Target, a DUF2262 domain-containing protein from Clostridia: MAEEPGKCRYIMGILEKNKKSKGTAFVYDENNDYYKMEINGIEFVCDSIHSDYEKHAVELAQAYEKRLPDIVDYLMPDIKEMFGITNPDVIANSLGKPSIDLDRGTLTYLEHTMDSLHIIEMEFDGIFTAFYNSCIDG

Starting nanobody, numbered sequentially along its chain: DVQLQASGGGSVQAGGSLRLSCVASQNVFSGYIMGWYRQVPGSQRERVALIYDKLTAYAGSVEGRFTISRDNAKNSIYLQMNNLKPEDSAVYYCRAYDGTDYWGQGTQVTVSS

The predicted pose of the binder on its target:
């Protein structure tokens, strides 16, 4: 059982929670045993909810659209090599719903429409301050 | 070498439900892209759902109706298919990928109107 100010009694159960002053937008996914939250069409996931995750997720969601052209530019060499697509607007419209793992600092596009076998993944720091380790895997 | 065994297909009326299972011969939780694909005769195999680490994704035509899940203790993935439509009729294949593709043998799903 969890005991927090204004909290429901149970950490994972429906019956536990009567906290009005403290809560989380993360929802437990019983099917796959992870926490998830969606903001502005972006899915955020984690194994454990750390105190800064909700704020960090909001900041990432608010920055995403402005950073998307730079994300596309960063992914472009891999996308050109794998799929032969070089038009940035086509790429941006083909990436689909982004997913962010807050534990790993990864951005993944599982729902891209460039093929049916691969996923597109990259790492980032901060609020999309730097990009690393792009990979098209599948 | 990963071997995949798919099951749970069958015939159902539109609006019905089916649950597909895919059992792997070894642990496929970490390092694998796992998924369900479907194919009708004369068409290419299409992705229905996938699971990768903590992440899941669905084809637009099945989102909200199908749920992929994993049971690591049983080395299994599942596809819960609700509110089935005739256009969901196909052979469903499970896939595991870790740099090499592994495919199950397929299970037939038939949805009558």
């Amino acid at each position: 059982m969890a005991e927090e100010p204004g909290k429901c009694r149970y950490i994972m159960g429906i019956l536990e929670k009567n906290k009005k002053s403290k809560g989380t937008a993360f929802v437990y996914d019983e099917n796959n045993d992870y926490y998830k939250m969606e903001i502005n069409g972006i899915e955020f996931v984690c194994d454990s909810i750390h105190s800064d995750y909700e704020k960090h997720a909001v900041e990432l969601a608010q920055a995403y659209e402005k950073r998307l052209p730079d994300i596309v530019d960063y992914l472009m060499p891999d996308i050109k090599e794998m799929f032969g697509i070089t038009n940035p607007d086509v790429i941006a419209n083909s990436l689909g719903k982004p997913s962010i793992d807050l534990d790993r600092g990864t951005l993944t596009y599982l729902e891209h429409t460039m093929d049916s076998l691969h996923i597109i993944e990259m790492e980032f720091d901060g609020i999309f301050t730097a990009f690393y380790n792009s990979c098209i895997d599948g | 070498d990963v071997q995949l065994q798919a099951s749970g297909g069958g015939s159902v009326q539109a609006g019905g439900s089916l649950r597909l299972s895919c059992v792997a011969s070894q642990n496929v939780f970490s390092g694998y892209i796992m998924g369900w694909y479907r194919q009708v005769p004369g068409s290419q195999r299409e992705r229905v759902a996938l699971i990768y680490d903590k992440l899941t994704a669905y084809a637009g035509s099945v989102e909200g109706r199908f749920t992929i899940s994993r049971d690591n203790a049983k080395n299994s993935i599942y596809l819960q298919m609700n509110n089935l439509k005739p256009e969901d009729s196909a052979v469903y294949y499970c896939r595991a990928y870790d740099g090499t593709d592994y495919w199950g043998q397929g299970t037939q799903v038939t949805v009558s109107s």

All structures and binding effects described here are computed predictions, not measurements.

## Mutant 1

Q: In the binder's CDR2, I51 grazes target N32, and Y52 lies against target I119 and hydrogen-bonds to E121. Binder K54 rests against target Y34 and V45 and forms salt bridges with D47, D101 and D103. What do I51→Q, Y52→M and K54→Y do?

A: The modelled interaction gets much weaker, so the starting design remains the current lead. No reliable binding pose emerges. Losing the positive charge amid three target aspartates is a likely cause, though the edits are not separated.

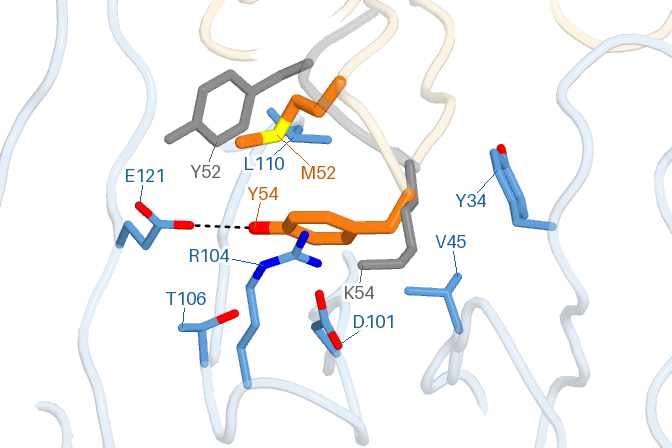
K54→Y and Y52→M near target Y34, V45, D101 and E121, with old side chains gray, new ones orange and target residues blue. Each close-up shows one of several predicted models, with close polar atoms joined by dashes; only those that persist from model to model count as bonds in the text.

## Mutant 2

Q: Binder Y58, also in CDR2, just brushes target E111. What happens when Y58→L joins I51→V and K54→S, the last at the salt-bridging lysine?

A: The result is a far weaker modelled interaction with no dependable pose, and the lead is unchanged. Serine is short and neutral, so it probably cannot replace lysine among the acidic groups.

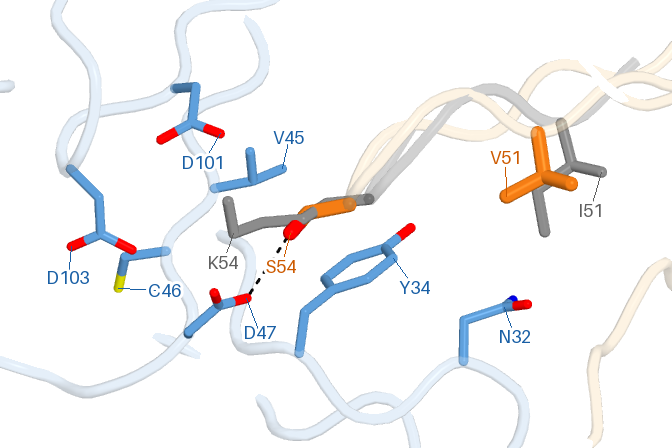
K54→S and I51→V with target N32, Y34, D47, D101 and D103.

## Mutant 3

Q: Binder L50 in CDR2 sits against target L110, while Y52 reaches target I119 and E121. How does the combination L50→Y, Y52→D and Y58→K fare?

A: The modelled interaction weakens sharply, and the edits are dropped. The binder's placement is uncertain. Aspartate would trade an aromatic hydrogen-bond donor for a negative charge near target E121, and tyrosine may crowd target L110.

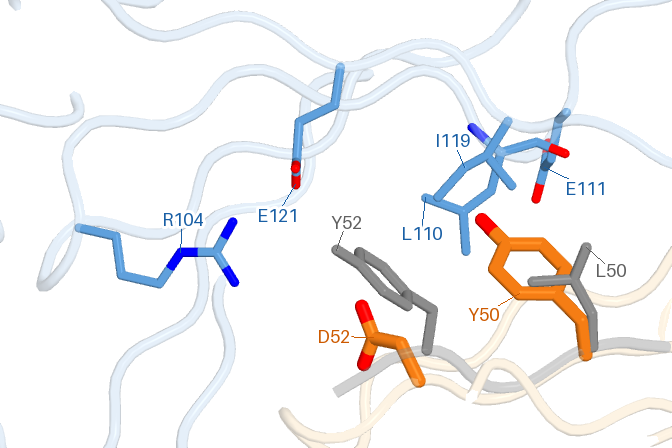
L50→Y and Y52→D overlaid on the lead's pose, with target L110, I119 and E121.

## Mutant 4

Q: Binder I33 in CDR1 nestles against target I119 and D137. What is the effect of I33→Q alone?

A: The modelled interaction gets stronger, and this mutant becomes the current lead. Q33 keeps the contact with target I119 and hydrogen-bonds to the backbone of D137. Binder Y97 also gains a hydrogen bond to D137, while binder I68 loses its backbone bond to target N32. Glutamine plausibly suits this spot because its stem covers a hydrophobic residue while its amide finds a polar partner.

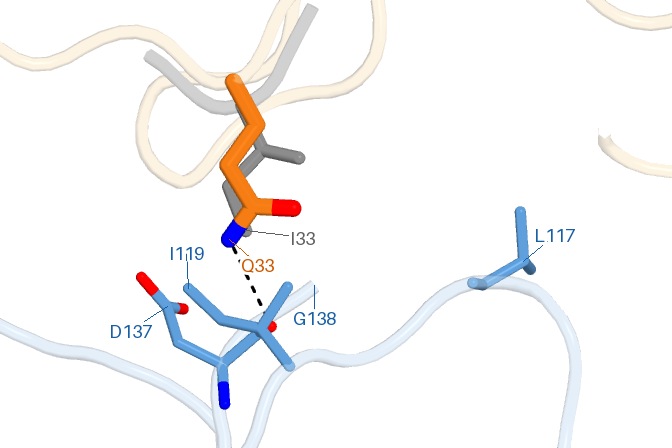
I33→Q with target L117, I119, D137 and G138.

## Mutant 5

Q: Binder Y52 bonds to target E121, and G99 in the binder's CDR3 has no lasting target contact. What follows from Y52→D with G99→D?

A: A much weaker modelled interaction leaves the lead as it is. No trustworthy pose is found. Both mutants carrying D52 fare this way, consistent with repulsion from target E121 and lost cover for I119, although neither tests it alone.

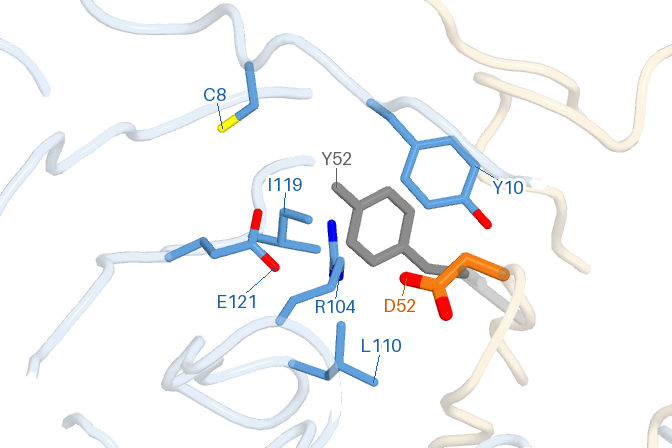
Y52→D overlaid on the lead's pose, with target R104, L110, I119 and E121.

## Mutant 6

Q: Binder L50 meets target L110, and L55 in CDR2 fits among target V45, S99, T108 and L110. What comes of L50→S and L55→F?

A: The modelled interaction becomes far weaker, and neither edit is kept. The model settles on no clear pose. Serine likely gives up hydrophobic contact, while phenylalanine may be too bulky for the space leucine fills.

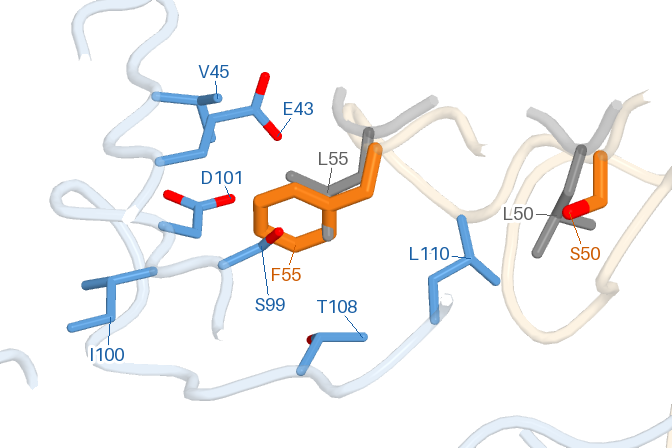
L55→F and L50→S with target V45, S99, T108 and L110.

## Mutant 7

Q: Binder D53 in CDR2 forms a salt bridge with target R104 but lies near the like-charged D101. Binder Y97 in CDR3 contacts and hydrogen-bonds to target D137 and G138. What do D53→N and Y97→N bring?

A: They strengthen the modelled interaction, and both pass into the new lead. N53 only skims target R104, and N97 still rests against G138. Binder Y52 gains contact with target T108, and binder I68 recovers its bond to target N32, but binder Q33 slips off target I119. Relieving repulsion from target D101 may outweigh the lost salt bridge, though neither edit can be credited alone.

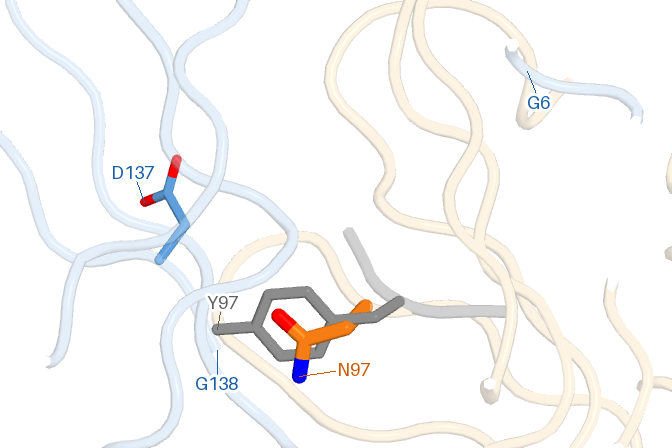
Y97→N with target G6, D137 and G138.

## Mutant 8

Q: Binder N53 lightly touches target R104, and binder Y58 now has no persistent target contact. What is the result of N53→P and Y58→I?

A: The modelled interaction is much weaker, so the lead stands. The pose is unresolved, and lost contacts explain little. Proline may distort the backbone between binder Y52 and K54, or Y58 may support the loop.

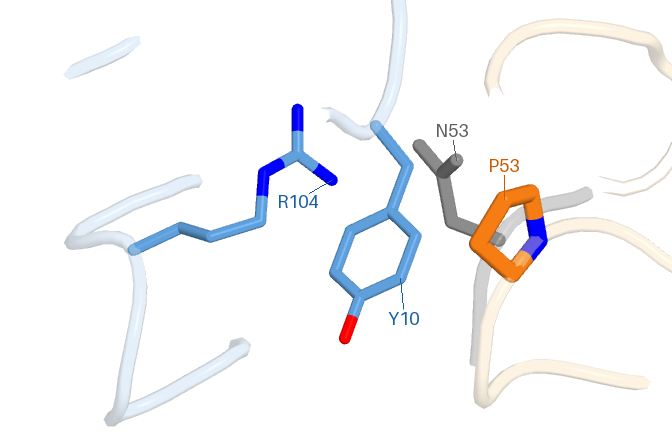
N53→P with target Y10 and R104.

## Mutant 9

Q: Binder Q33 hydrogen-bonds to the backbone of target D137, while binder S30 in CDR1 and D98 in CDR3 make no regular target contact. How do S30→M, Q33→I and D98→Y turn out?

A: This set gives a stronger modelled interaction and becomes the current lead. The restored I33 lies against target I119 and D137, and binder Y37 gains contact with target S116. M30 and Y98 stay off the target. Regaining cover for I119 may help, as may removing a negative charge near an acidic surface, but the contributions cannot be separated.

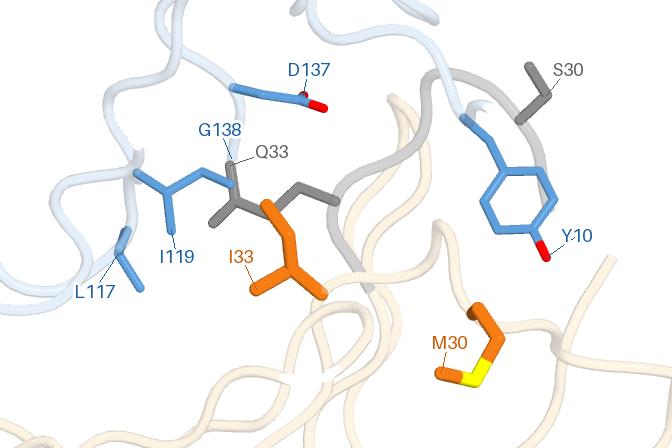
Q33→I and S30→M with target Y10, I119, D137 and G138.

## Mutant 10

Q: Binder I33 contacts target I119 and D137, binder L50 meets target L110, and binder A57 in CDR2 sits against target L110 and E111. What about I33→G, L50→M and A57→N?

A: The modelled interaction weakens greatly, and the lead is retained. M50 extends to target I119 and G138, and N57 hydrogen-bonds to target E111, but G33 merely grazes target G138. Binder R47 and L55 both lose their hold on target L110. The new contacts apparently fail to offset those losses and the missing isoleucine.

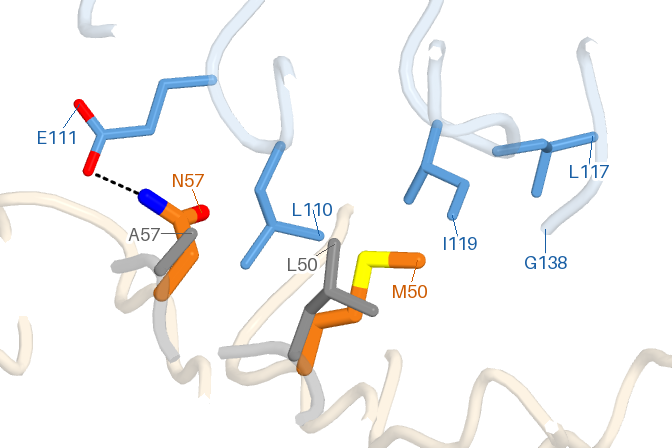
L50→M and A57→N with target L110, E111, I119 and G138.

## Mutant 11

Q: Binder A57 adjoins target L110 and E111. In the binder's CDR3, G99 brushes target D137 and T100 has no stable contact. What do A57→P, G99→V and T100→Q change?

A: They make the modelled interaction far weaker and are discarded. P57 keeps both target neighbours, while V99 and Q100 make no lasting contact. The contacts do not explain the drop, though proline and valine could strain their loops.

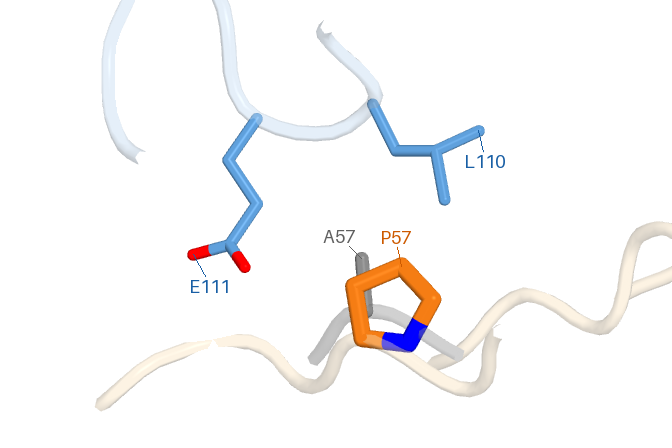
A57→P with target L110 and E111.

## Mutant 12

Q: Binder M30 stays clear of the target, while I33 touches target I119 and D137. What happens with M30→G and I33→L?

A: The modelled interaction gets weaker, and the lead holds. G30 skims target Y10 and I11. L33 keeps target I119 but loses D137, and binder Y52 loses target T108. Leucine's different branching may fit less well, or glycine may loosen CDR1.

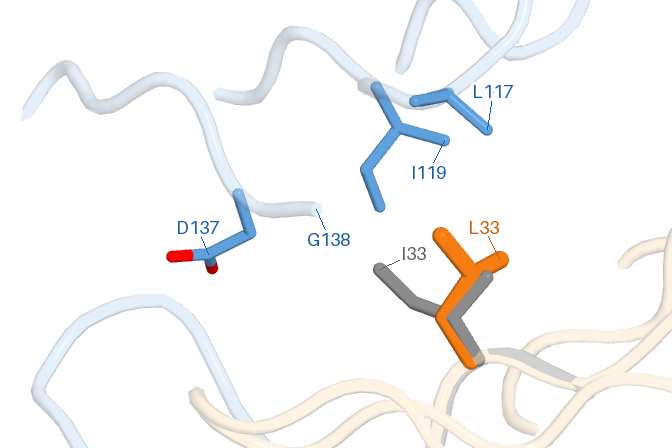
I33→L with target L117, I119, D137 and G138.

## Mutant 13

Q: Binder T56 in CDR2 lightly touches target N32, Y34 and E111. Binder I33 meets target I119 and D137, and binder A57 meets target L110 and E111. What do I33→Y, T56→I and A57→V produce?

A: A much weaker modelled interaction results, so none is carried forward. Y33 hydrogen-bonds to the backbone of target D137 and G138, I56 presses against target N32 and Y34, and V57 keeps alanine's partners. However, binder Y37, T67 and I68 lose contacts with target S116, N31 and N32, respectively. The added bulk may shift the framework.

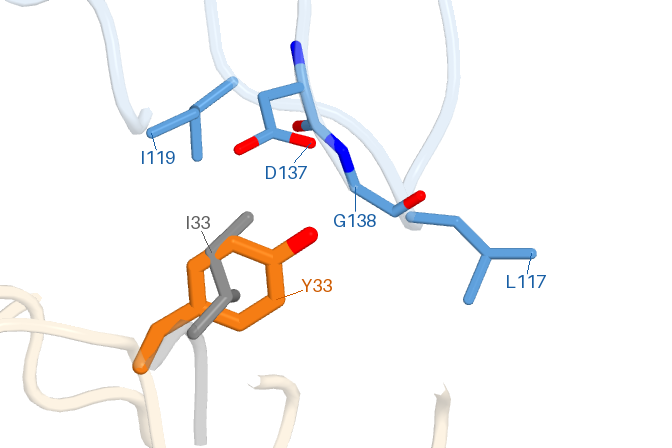
I33→Y with target L117, I119, D137 and G138.

## Mutant 14

Q: Binder R95 in CDR3 lies along target L117 and hydrogen-bonds to its backbone. What does R95→Q do by itself?

A: It weakens the modelled interaction greatly and is not kept. Q95 has no steady partner, and binder Y37 and W103 also lose contact with target L117. Glutamine is probably too short to do arginine's job.

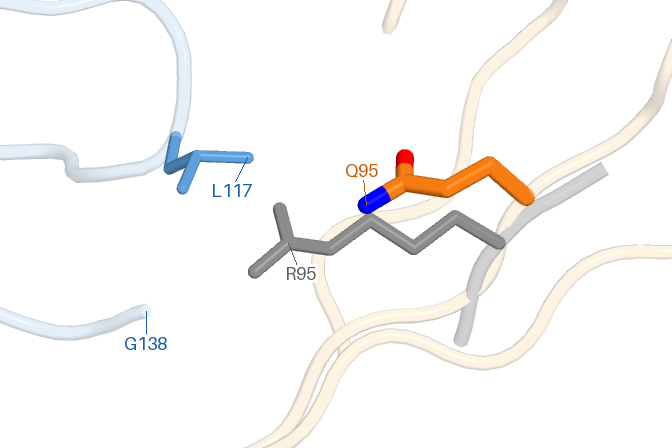
R95→Q with target L117 and G138.

## Mutant 15

Q: Binder F29 in CDR1 makes no sustained target contact, while R95 bonds to target L117. How do F29→I and R95→W fare?

A: The modelled interaction is far weaker, and the lead stays. I29 remains off the target, and W95 only grazes target L117. A rigid ring seems unable to reproduce arginine's backbone hydrogen bond, although the edit at 29 may contribute.

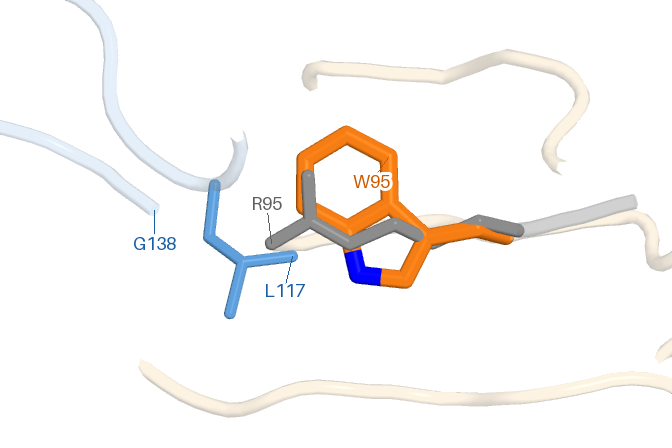
R95→W with target L117 and G138.

## Mutant 16

Q: What if binder R95, beside the hydrophobic target L117, undergoes only R95→L?

A: The modelled interaction again gets much weaker, leaving the lead unchanged. L95 makes no lasting contact, and binder Y37 loses its side-by-side contact with target S116, as with both other replacements. The position appears to need both reach and a hydrogen-bond donor.

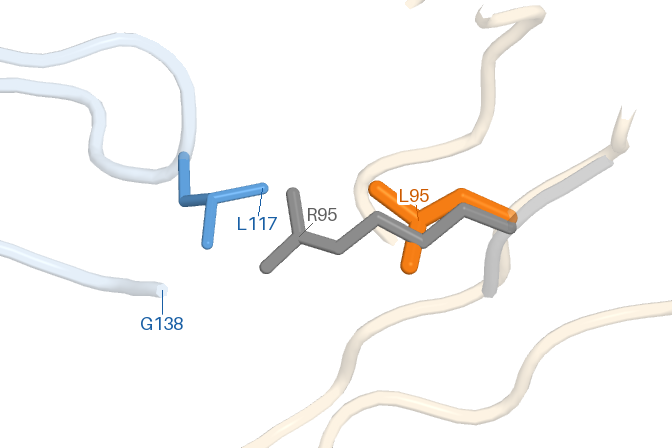
R95→L with target L117 and G138.

## What this target wants

The best design overall is mutant 9, which carries S30→M, D53→N, Y97→N and D98→Y. Its modelled interaction is much stronger than the starting design's, and its interface is predicted with confidence.

Final sequence: DVQLQASGGGSVQAGGSLRLSCVASQNVFMGYIMGWYRQVPGSQRERVALIYNKLTAYAGSVEGRFTISRDNAKNSIYLQMNNLKPEDSAVYYCRANYGTDYWGQGTQVTVSS

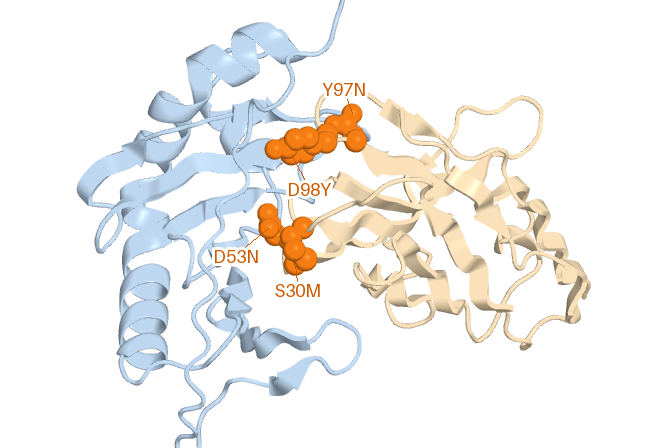
The whole final complex, with the target pale blue, the binder pale orange and side chains that differ from the start as orange spheres.

The predictions favor keeping binder R95, which covers target L117 and bonds to its backbone, flanked by the aromatic framework residues Y37 and W103. Single edits support this choice directly.

In CDR2, on evidence from combined edits, they favor positive K54 among target D47, D101 and D103, and aromatic Y52 against I119 and E121. Leucines at 50 and 55 and a small alanine at 57 suit the patch around target L110. Binder position 33 does well with isoleucine or glutamine, both able to reach target I119 and D137, and asparagines at 53 and 97 are favored as a pair.

The predictions argue against acidic residues at binder position 52, prolines in CDR2, and added bulk that displaces the framework from target N31, N32 and S116.